# Reading the interface of a minibinder for a sugar transport subunit

The starting design is a helical minibinder of 94 residues that lays two helices against its target, the lactose/cellobiose-specific IIB subunit of the Anaerofustis phosphotransferase system (PTS).

Target sequence: MKIITVCGMGMGTSLILKMTIESVLKKEGLSAEVVHSDLGSAKAQNADLFAISVDMVNAFGESGKNYVAVQSVFDENGVRETVLPVVKKFLEENEK

Starting design: SGALRRAERERARATVALLRRLLREVRRQVRRYMRFKRRYGGNPPPQAYRNHLDVLDDLIQLTREEKRQFNARTKRAANRFIREVRALKRRVLN

Structure prediction before any mutation:
Amino acid sequence: MKIITVCGMGMGTSLILKMTIESVLKKEGLSAEVVHSDLGSAKAQNADLFAISVDMVNAFGESGKNYVAVQSVFDENGVRETVLPVVKKFLEENEK
Amino acid sequence: SGALRRAERERARATVALLRRLLREVRRQVRRYMRFKRRYGGNPPPQAYRNHLDVLDDLIQLTREEKRQFNARTKRAANRFIREVRALKRRVLN
């Protein structure tokens, strides 16, 4: 499973979100490739899930890509609640 | 209550660990940028320079905003992170 984290002009938000998602997945014993990216690069790439901050919804939401939006990239609990159900569903549907 | 204080300590430890991991990654990215800059005789493409500055500024701003909600130990870790990223920014500017 490949997850791309997306931010606008700077890479700071997407880097933090990548590391928070990695921490959540590790604590849950799950494995996925997490790559952080800027908006322009992310629109040209394919991934199983895009993870963005809520301030990116307008810029990214019309891309047609499968995404989740988080309120705080530092908040491990919030990221878990938003991201983990989607990851588990994907893994369940794509195992075997 | 004891359960609430335990949960708060665990959340604080997770945030401190995140800040430490983030600083290590930022240092790695700055080292890669400085090697890239050297290939161009100290004059990299302007976009690469601006992109690194934007990342460092974004990290400082985001951490300053979030630390308002942190306990004392986590605030100290956030302040150290901000100081270290500012030092890295000075290296990128030179």

On binder helix 1, Leu18, Arg21, Leu22 and Glu25 cover a hydrophobic patch formed by target Leu15, Ile16, Met19 and Phe74. On helix 2, Val55, Asp58, Leu59 and Leu62 follow the target's Met11 to Ile16 stretch, while binder Glu66 reaches target Ser72 and Phe74.

Every structure here, like every gain, loss or tie, is computed rather than measured. Each mutant alters the working design, meaning the best binder so far.

## Mutant 1

Q: What does changing leucine 18 to asparagine do?

A: The predicted effect is strongly negative. Leu18 rests against target Met19 and Phe74, and the mutant cannot be placed reliably. A polar amide probably suits these greasy neighbours poorly.

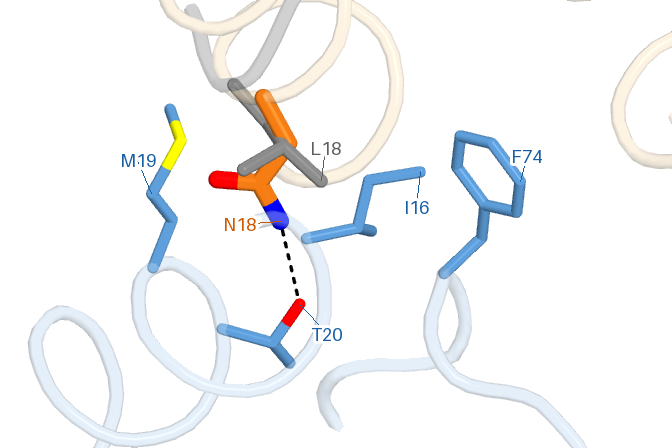
Leucine 18 (gray) to asparagine (orange), with target Met19 and Phe74 in blue. Here and below, any dashes link polar atoms that lie close in one sampled model; the description keeps to bonds found in a majority of the models.

## Mutant 2

Q: How does arginine 21 to lysine fare?

A: It scores below the working design. Arg21 lies against target Met19, hydrogen-bonds to its backbone and forms a salt bridge with target Glu22. Lysine keeps the charge, which suggests charge alone is insufficient, but there is no dependable model to examine.

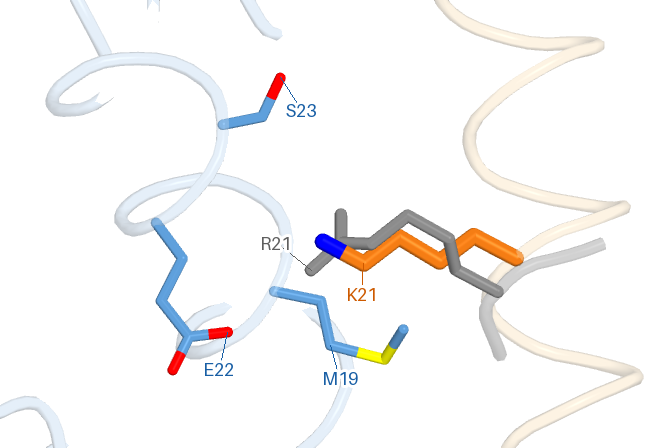
Arginine 21 to lysine, beside target Met19, Glu22 and Ser23.

## Mutant 3

Q: What about arginine 21 to tryptophan?

A: This mutant scores far below the working design. Its placement is uncertain, but a bulky, neutral ring cannot reproduce arginine's salt bridge to target Glu22.

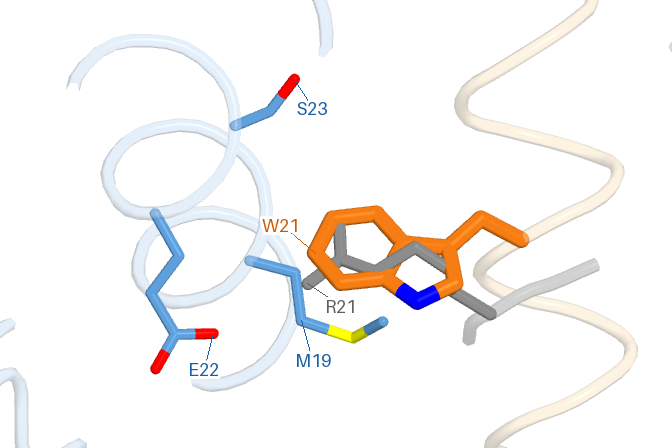
Arginine 21 to tryptophan, beside target Met19, Glu22 and Ser23.

## Mutant 4

Q: What follows from changing leucine 18 to phenylalanine?

A: The predicted effect is negative, and no trustworthy complex emerges. Phenylalanine is hydrophobic too, so leucine's fit against target Met19 and Phe74 may also depend on size and shape.

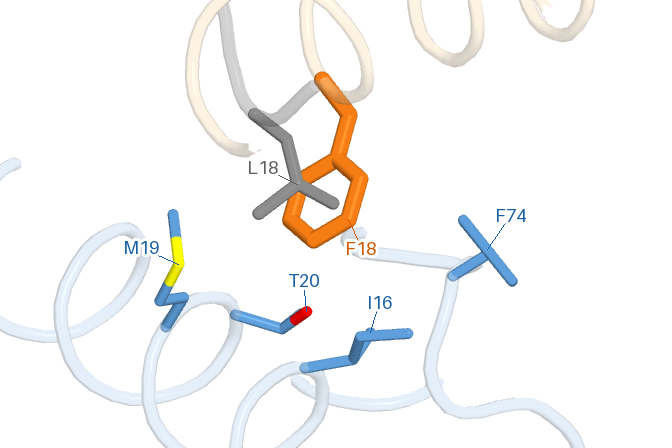
Leucine 18 to phenylalanine, near target Met19 and Phe74.

## Mutant 5

Q: How does aspartate 58 to tyrosine compare?

A: It scores about level, so Asp58 stays. Aspartate touches target Gly12 and hydrogen-bonds to the backbone of target Thr13. Tyrosine also bonds to that threonine, perhaps offsetting the contacts lost between binder Leu59 and target Gly12, and between binder Leu62 and target Thr13.

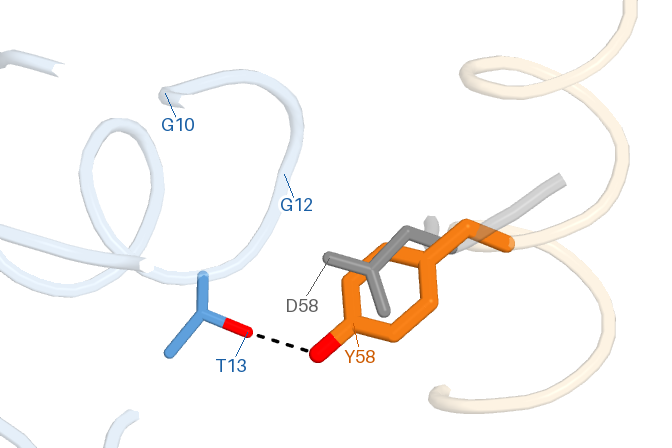
Aspartate 58 to tyrosine, near target Gly10, Gly12 and Thr13.

## Mutant 6

Q: What does valine 55 to phenylalanine do?

A: The predicted effect is strongly positive, and Phe55 joins the working design. Valine reaches only target Met11, whereas the ring spans target Met11, Gly12 and Leu15, probably burying more nonpolar surface. Binder Leu19 and Leu62 also gain contact with target Phe74.

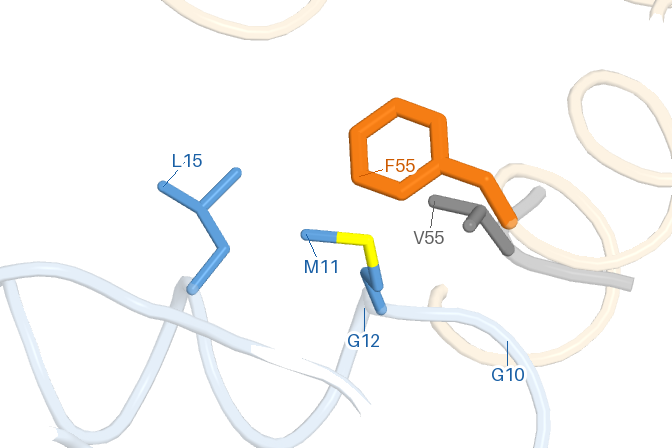
Valine 55 to phenylalanine, with target Met11, Gly12 and Leu15.

## Mutant 7

Q: How does leucine 22 to tyrosine fare?

A: It scores far below the working design. Leu22 nestles among target Leu15, Ile16 and Met19. A larger ring with a polar tip may not fit there, though the mutant's placement is too uncertain to tell.

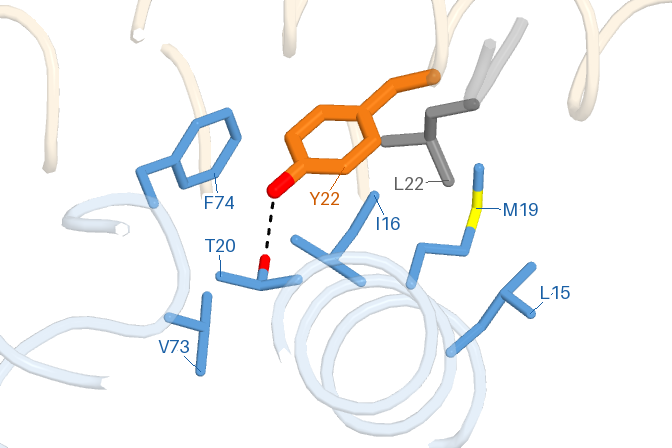
Leucine 22 to tyrosine, with target Leu15, Ile16 and Met19.

## Mutant 8

Q: What comes of changing aspartate 58 to histidine?

A: The predicted effect is negative. In the current working design, Asp58 hydrogen-bonds to the backbone of target Gly12 and Thr13, and to that threonine's side chain. Histidine touches target Gly10, Gly12 and Thr13 but keeps only the bond to Gly12, suggesting that packing cannot replace this network. Binder Leu19 and Leu62 also lose target Phe74.

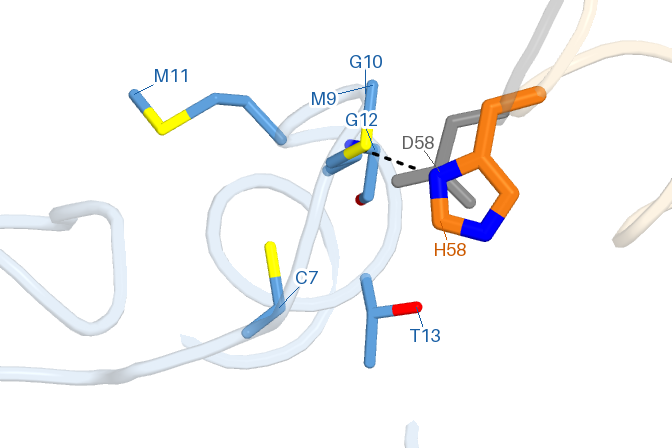
Aspartate 58 to histidine, near target Gly10, Gly12 and Thr13.

## Mutant 9

Q: What about leucine 59 to isoleucine?

A: The predicted effect is neutral, and Leu59 stays. Isoleucine still meets target Gly12 but gives up target Ile16, a contact this position can apparently spare.

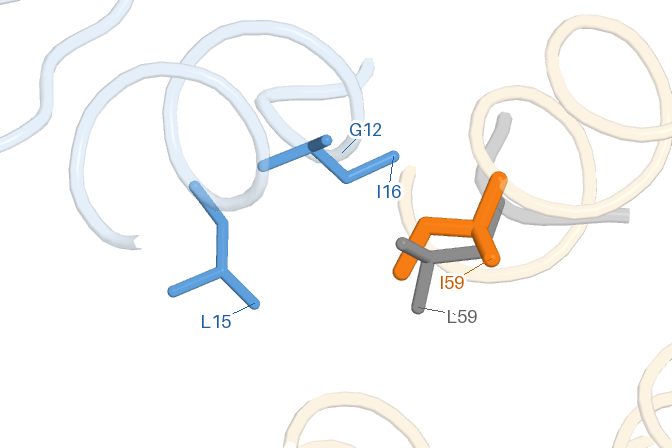
Leucine 59 to isoleucine, beside target Gly12, Leu15 and Ile16.

## Mutant 10

Q: How does aspartate 58 to glycine compare?

A: It scores below the working design. Glycine only grazes target Met11, and binder Phe55 loses its contact with that residue. The likely main cost is the missing hydrogen bonds to target Gly12 and Thr13, though glycine may also loosen the helix.

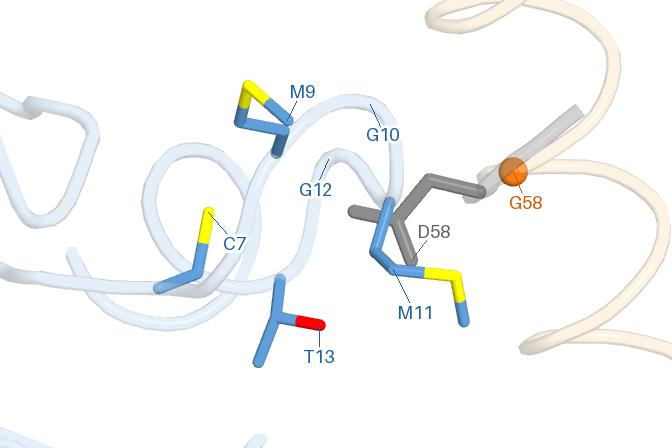
Aspartate 58 to glycine, near target Met11, Gly12 and Thr13.

## Mutant 11

Q: What does glutamate 66 to serine do?

A: The mutant roughly ties with the working design, which keeps Glu66. Serine retains contact with target Phe74 but drops the hydrogen bond to target Ser72, so that bond seems dispensable here.

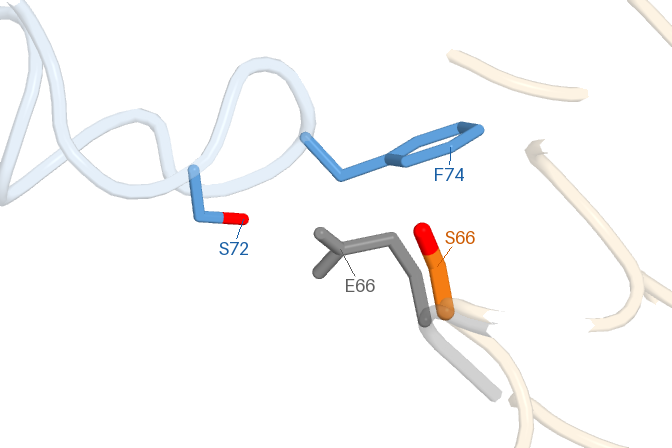
Glutamate 66 to serine, with target Ser72 and Phe74.

## Mutant 12

Q: How does alanine 14 to leucine fare?

A: It scores above the working design and is carried forward. Alanine only brushes target Lys27 and Glu76, while leucine settles against that glutamate, plausibly along its nonpolar stem. Binder Thr15 gains contact with target Phe74, although binder Leu18 parts from target Met19.

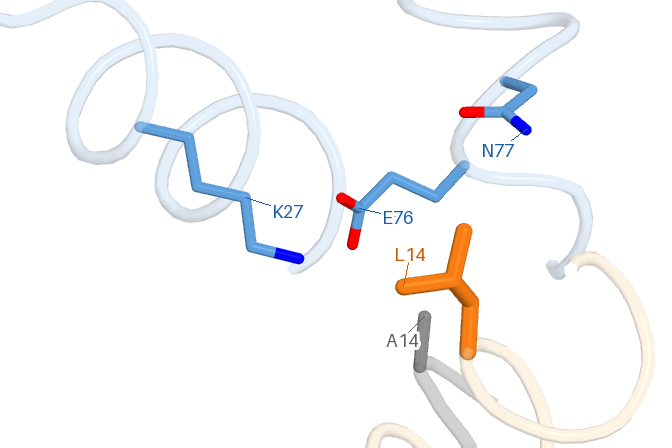
Alanine 14 to leucine, near target Lys27, Glu76 and Asn77.

## Mutant 13

Q: With Phe55 and Leu14 in the binder, what does aspartate 58 to tyrosine do?

A: The predicted effect is strongly negative. Tyrosine hydrogen-bonds to target Thr13 but forfeits aspartate's bonds to the backbone of target Gly12 and Thr13. Binder Thr15 loses target Phe74, while binder Arg21 regains its salt bridge with target Glu22. The same substitution is neutral in mutant 5, perhaps because aspartate is less extensively bonded there and less is at stake.

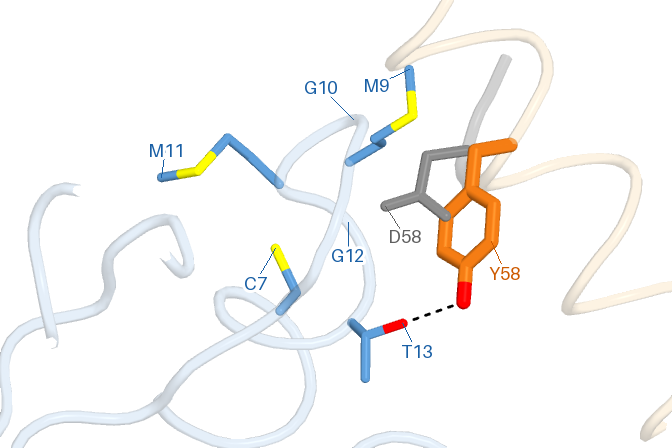
Aspartate 58 to tyrosine, beside target Gly10, Gly12 and Thr13.

## Mutant 14

Q: What about arginine 21 to serine?

A: This mutant scores below the working design. Arg21 now only skims target Met19 and Ser23, and serine just skims the methionine. Binder Thr15 loses target Phe74, but the local contacts do not explain the drop.

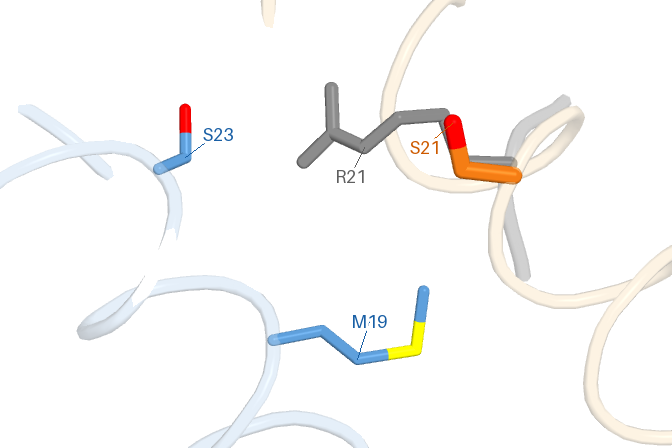
Arginine 21 to serine, with target Met19 and Ser23.

## Mutant 15

Q: What follows from changing leucine 18 to proline?

A: The predicted effect is strongly negative. Leu18 leans on target Phe74, and the mutant yields no reliable complex. Proline lacks the backbone hydrogen that helical bonding needs, so it probably distorts helix 1.

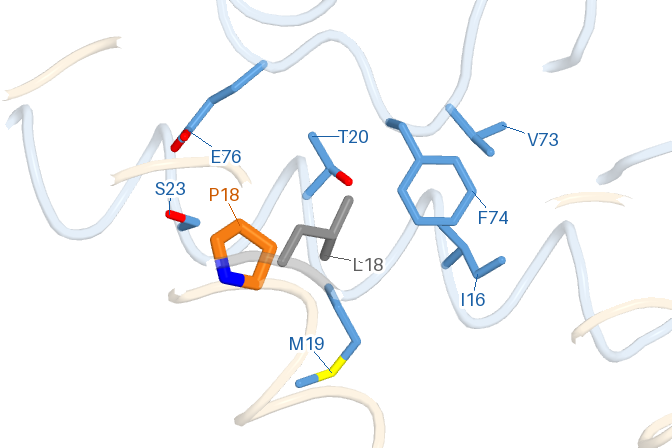
Leucine 18 to proline, near target Met19 and Phe74.

## Mutant 16

Q: How does glutamate 66 to leucine compare?

A: It scores far below the working design. Leucine keeps target Phe74 and loses the bond to target Ser72, but serine does the same without penalty in mutant 11. The cause may lie elsewhere: binder Arg11 loses a salt bridge with target Asp75, and binder Thr15 and Leu19 come away from target Phe74.

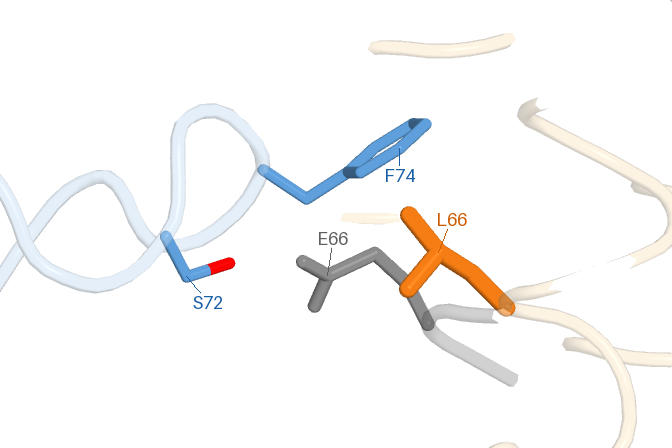
Glutamate 66 to leucine, with target Ser72 and Phe74.

## Mutant 17

Q: What comes of changing leucine 62 to arginine?

A: The predicted effect is positive, and Arg62 is kept. Leucine touches target Thr13 and Phe74. Arginine lies along target Thr13 and Val73, hydrogen-bonds to the threonine and forms a salt bridge with target Asp55. Its long stem appears to supply packing while its charged tip reaches polar partners. Binder Leu18 also recovers target Met19, and binder Glu66 adds packing with target Ser72 and a bond to the backbone of target Val73.

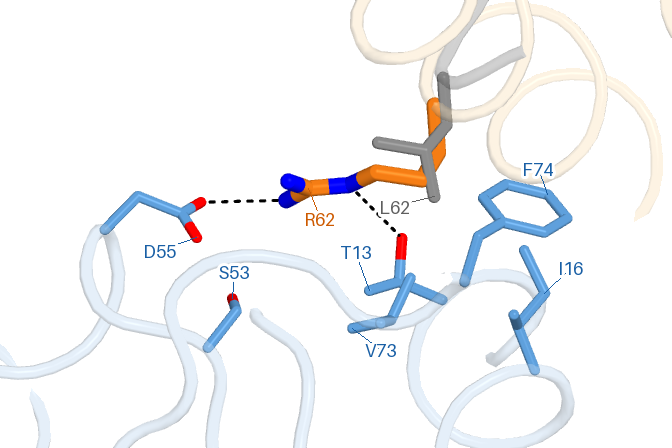
Leucine 62 to arginine, with target Thr13, Asp55 and Val73.

## Mutant 18

Q: What does aspartate 54 to glutamate do?

A: The prediction is essentially unchanged, so Asp54 stays. Either acid scarcely reaches target Gly10, consistent with a position at the rim of the interface.

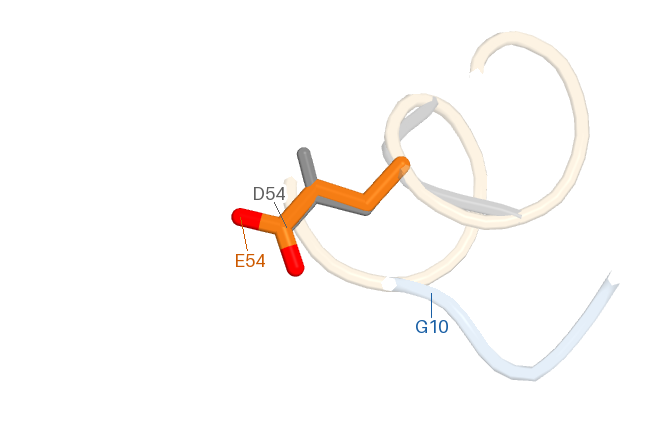
Aspartate 54 to glutamate, near target Gly10.

## What this target wants

The best design overall combines valine 55 to phenylalanine, alanine 14 to leucine and leucine 62 to arginine. It scores far above the start, and its interface is predicted with confidence.

Final design: SGALRRAERERARLTVALLRRLLREVRRQVRRYMRFKRRYGGNPPPQAYRNHLDFLDDLIQRTREEKRQFNARTKRAANRFIREVRALKRRVLN

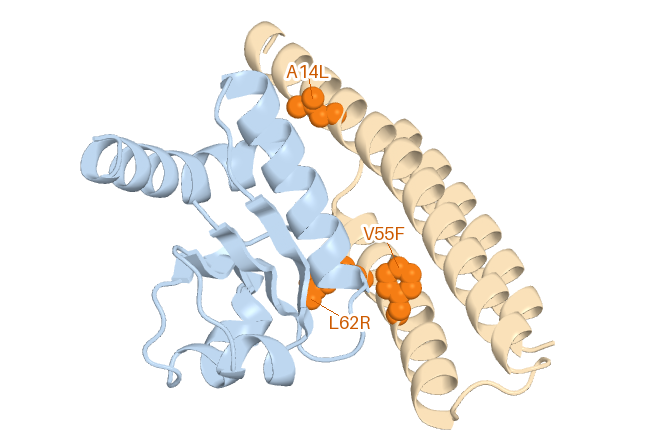
The whole final complex, with the target pale blue, the binder pale orange and side chains that differ from the start as orange spheres.

On binder helix 1, the predictions favor leucines at 18 and 22 over the patch of target Leu15, Ile16, Met19 and Phe74, and another at 14 to reach target Glu76. They also prefer arginine at 21, although the final contacts do not show why.

On binder helix 2, they favor an aromatic ring at 55 across target Met11, Gly12 and Leu15, aspartate at 58 to hydrogen-bond with target Gly12 and Thr13, and arginine at 62 to pair with target Asp55. Binder position 66 fares better with polar glutamate or serine than with leucine, while 54 and 59 tolerate the conservative substitutions tried.

The predictions argue against asparagine, phenylalanine or proline at binder position 18, tyrosine at 22, and lysine, tryptophan or serine at 21. They also disfavor trading the established hydrogen bonds of binder Asp58 for bulk or flexibility.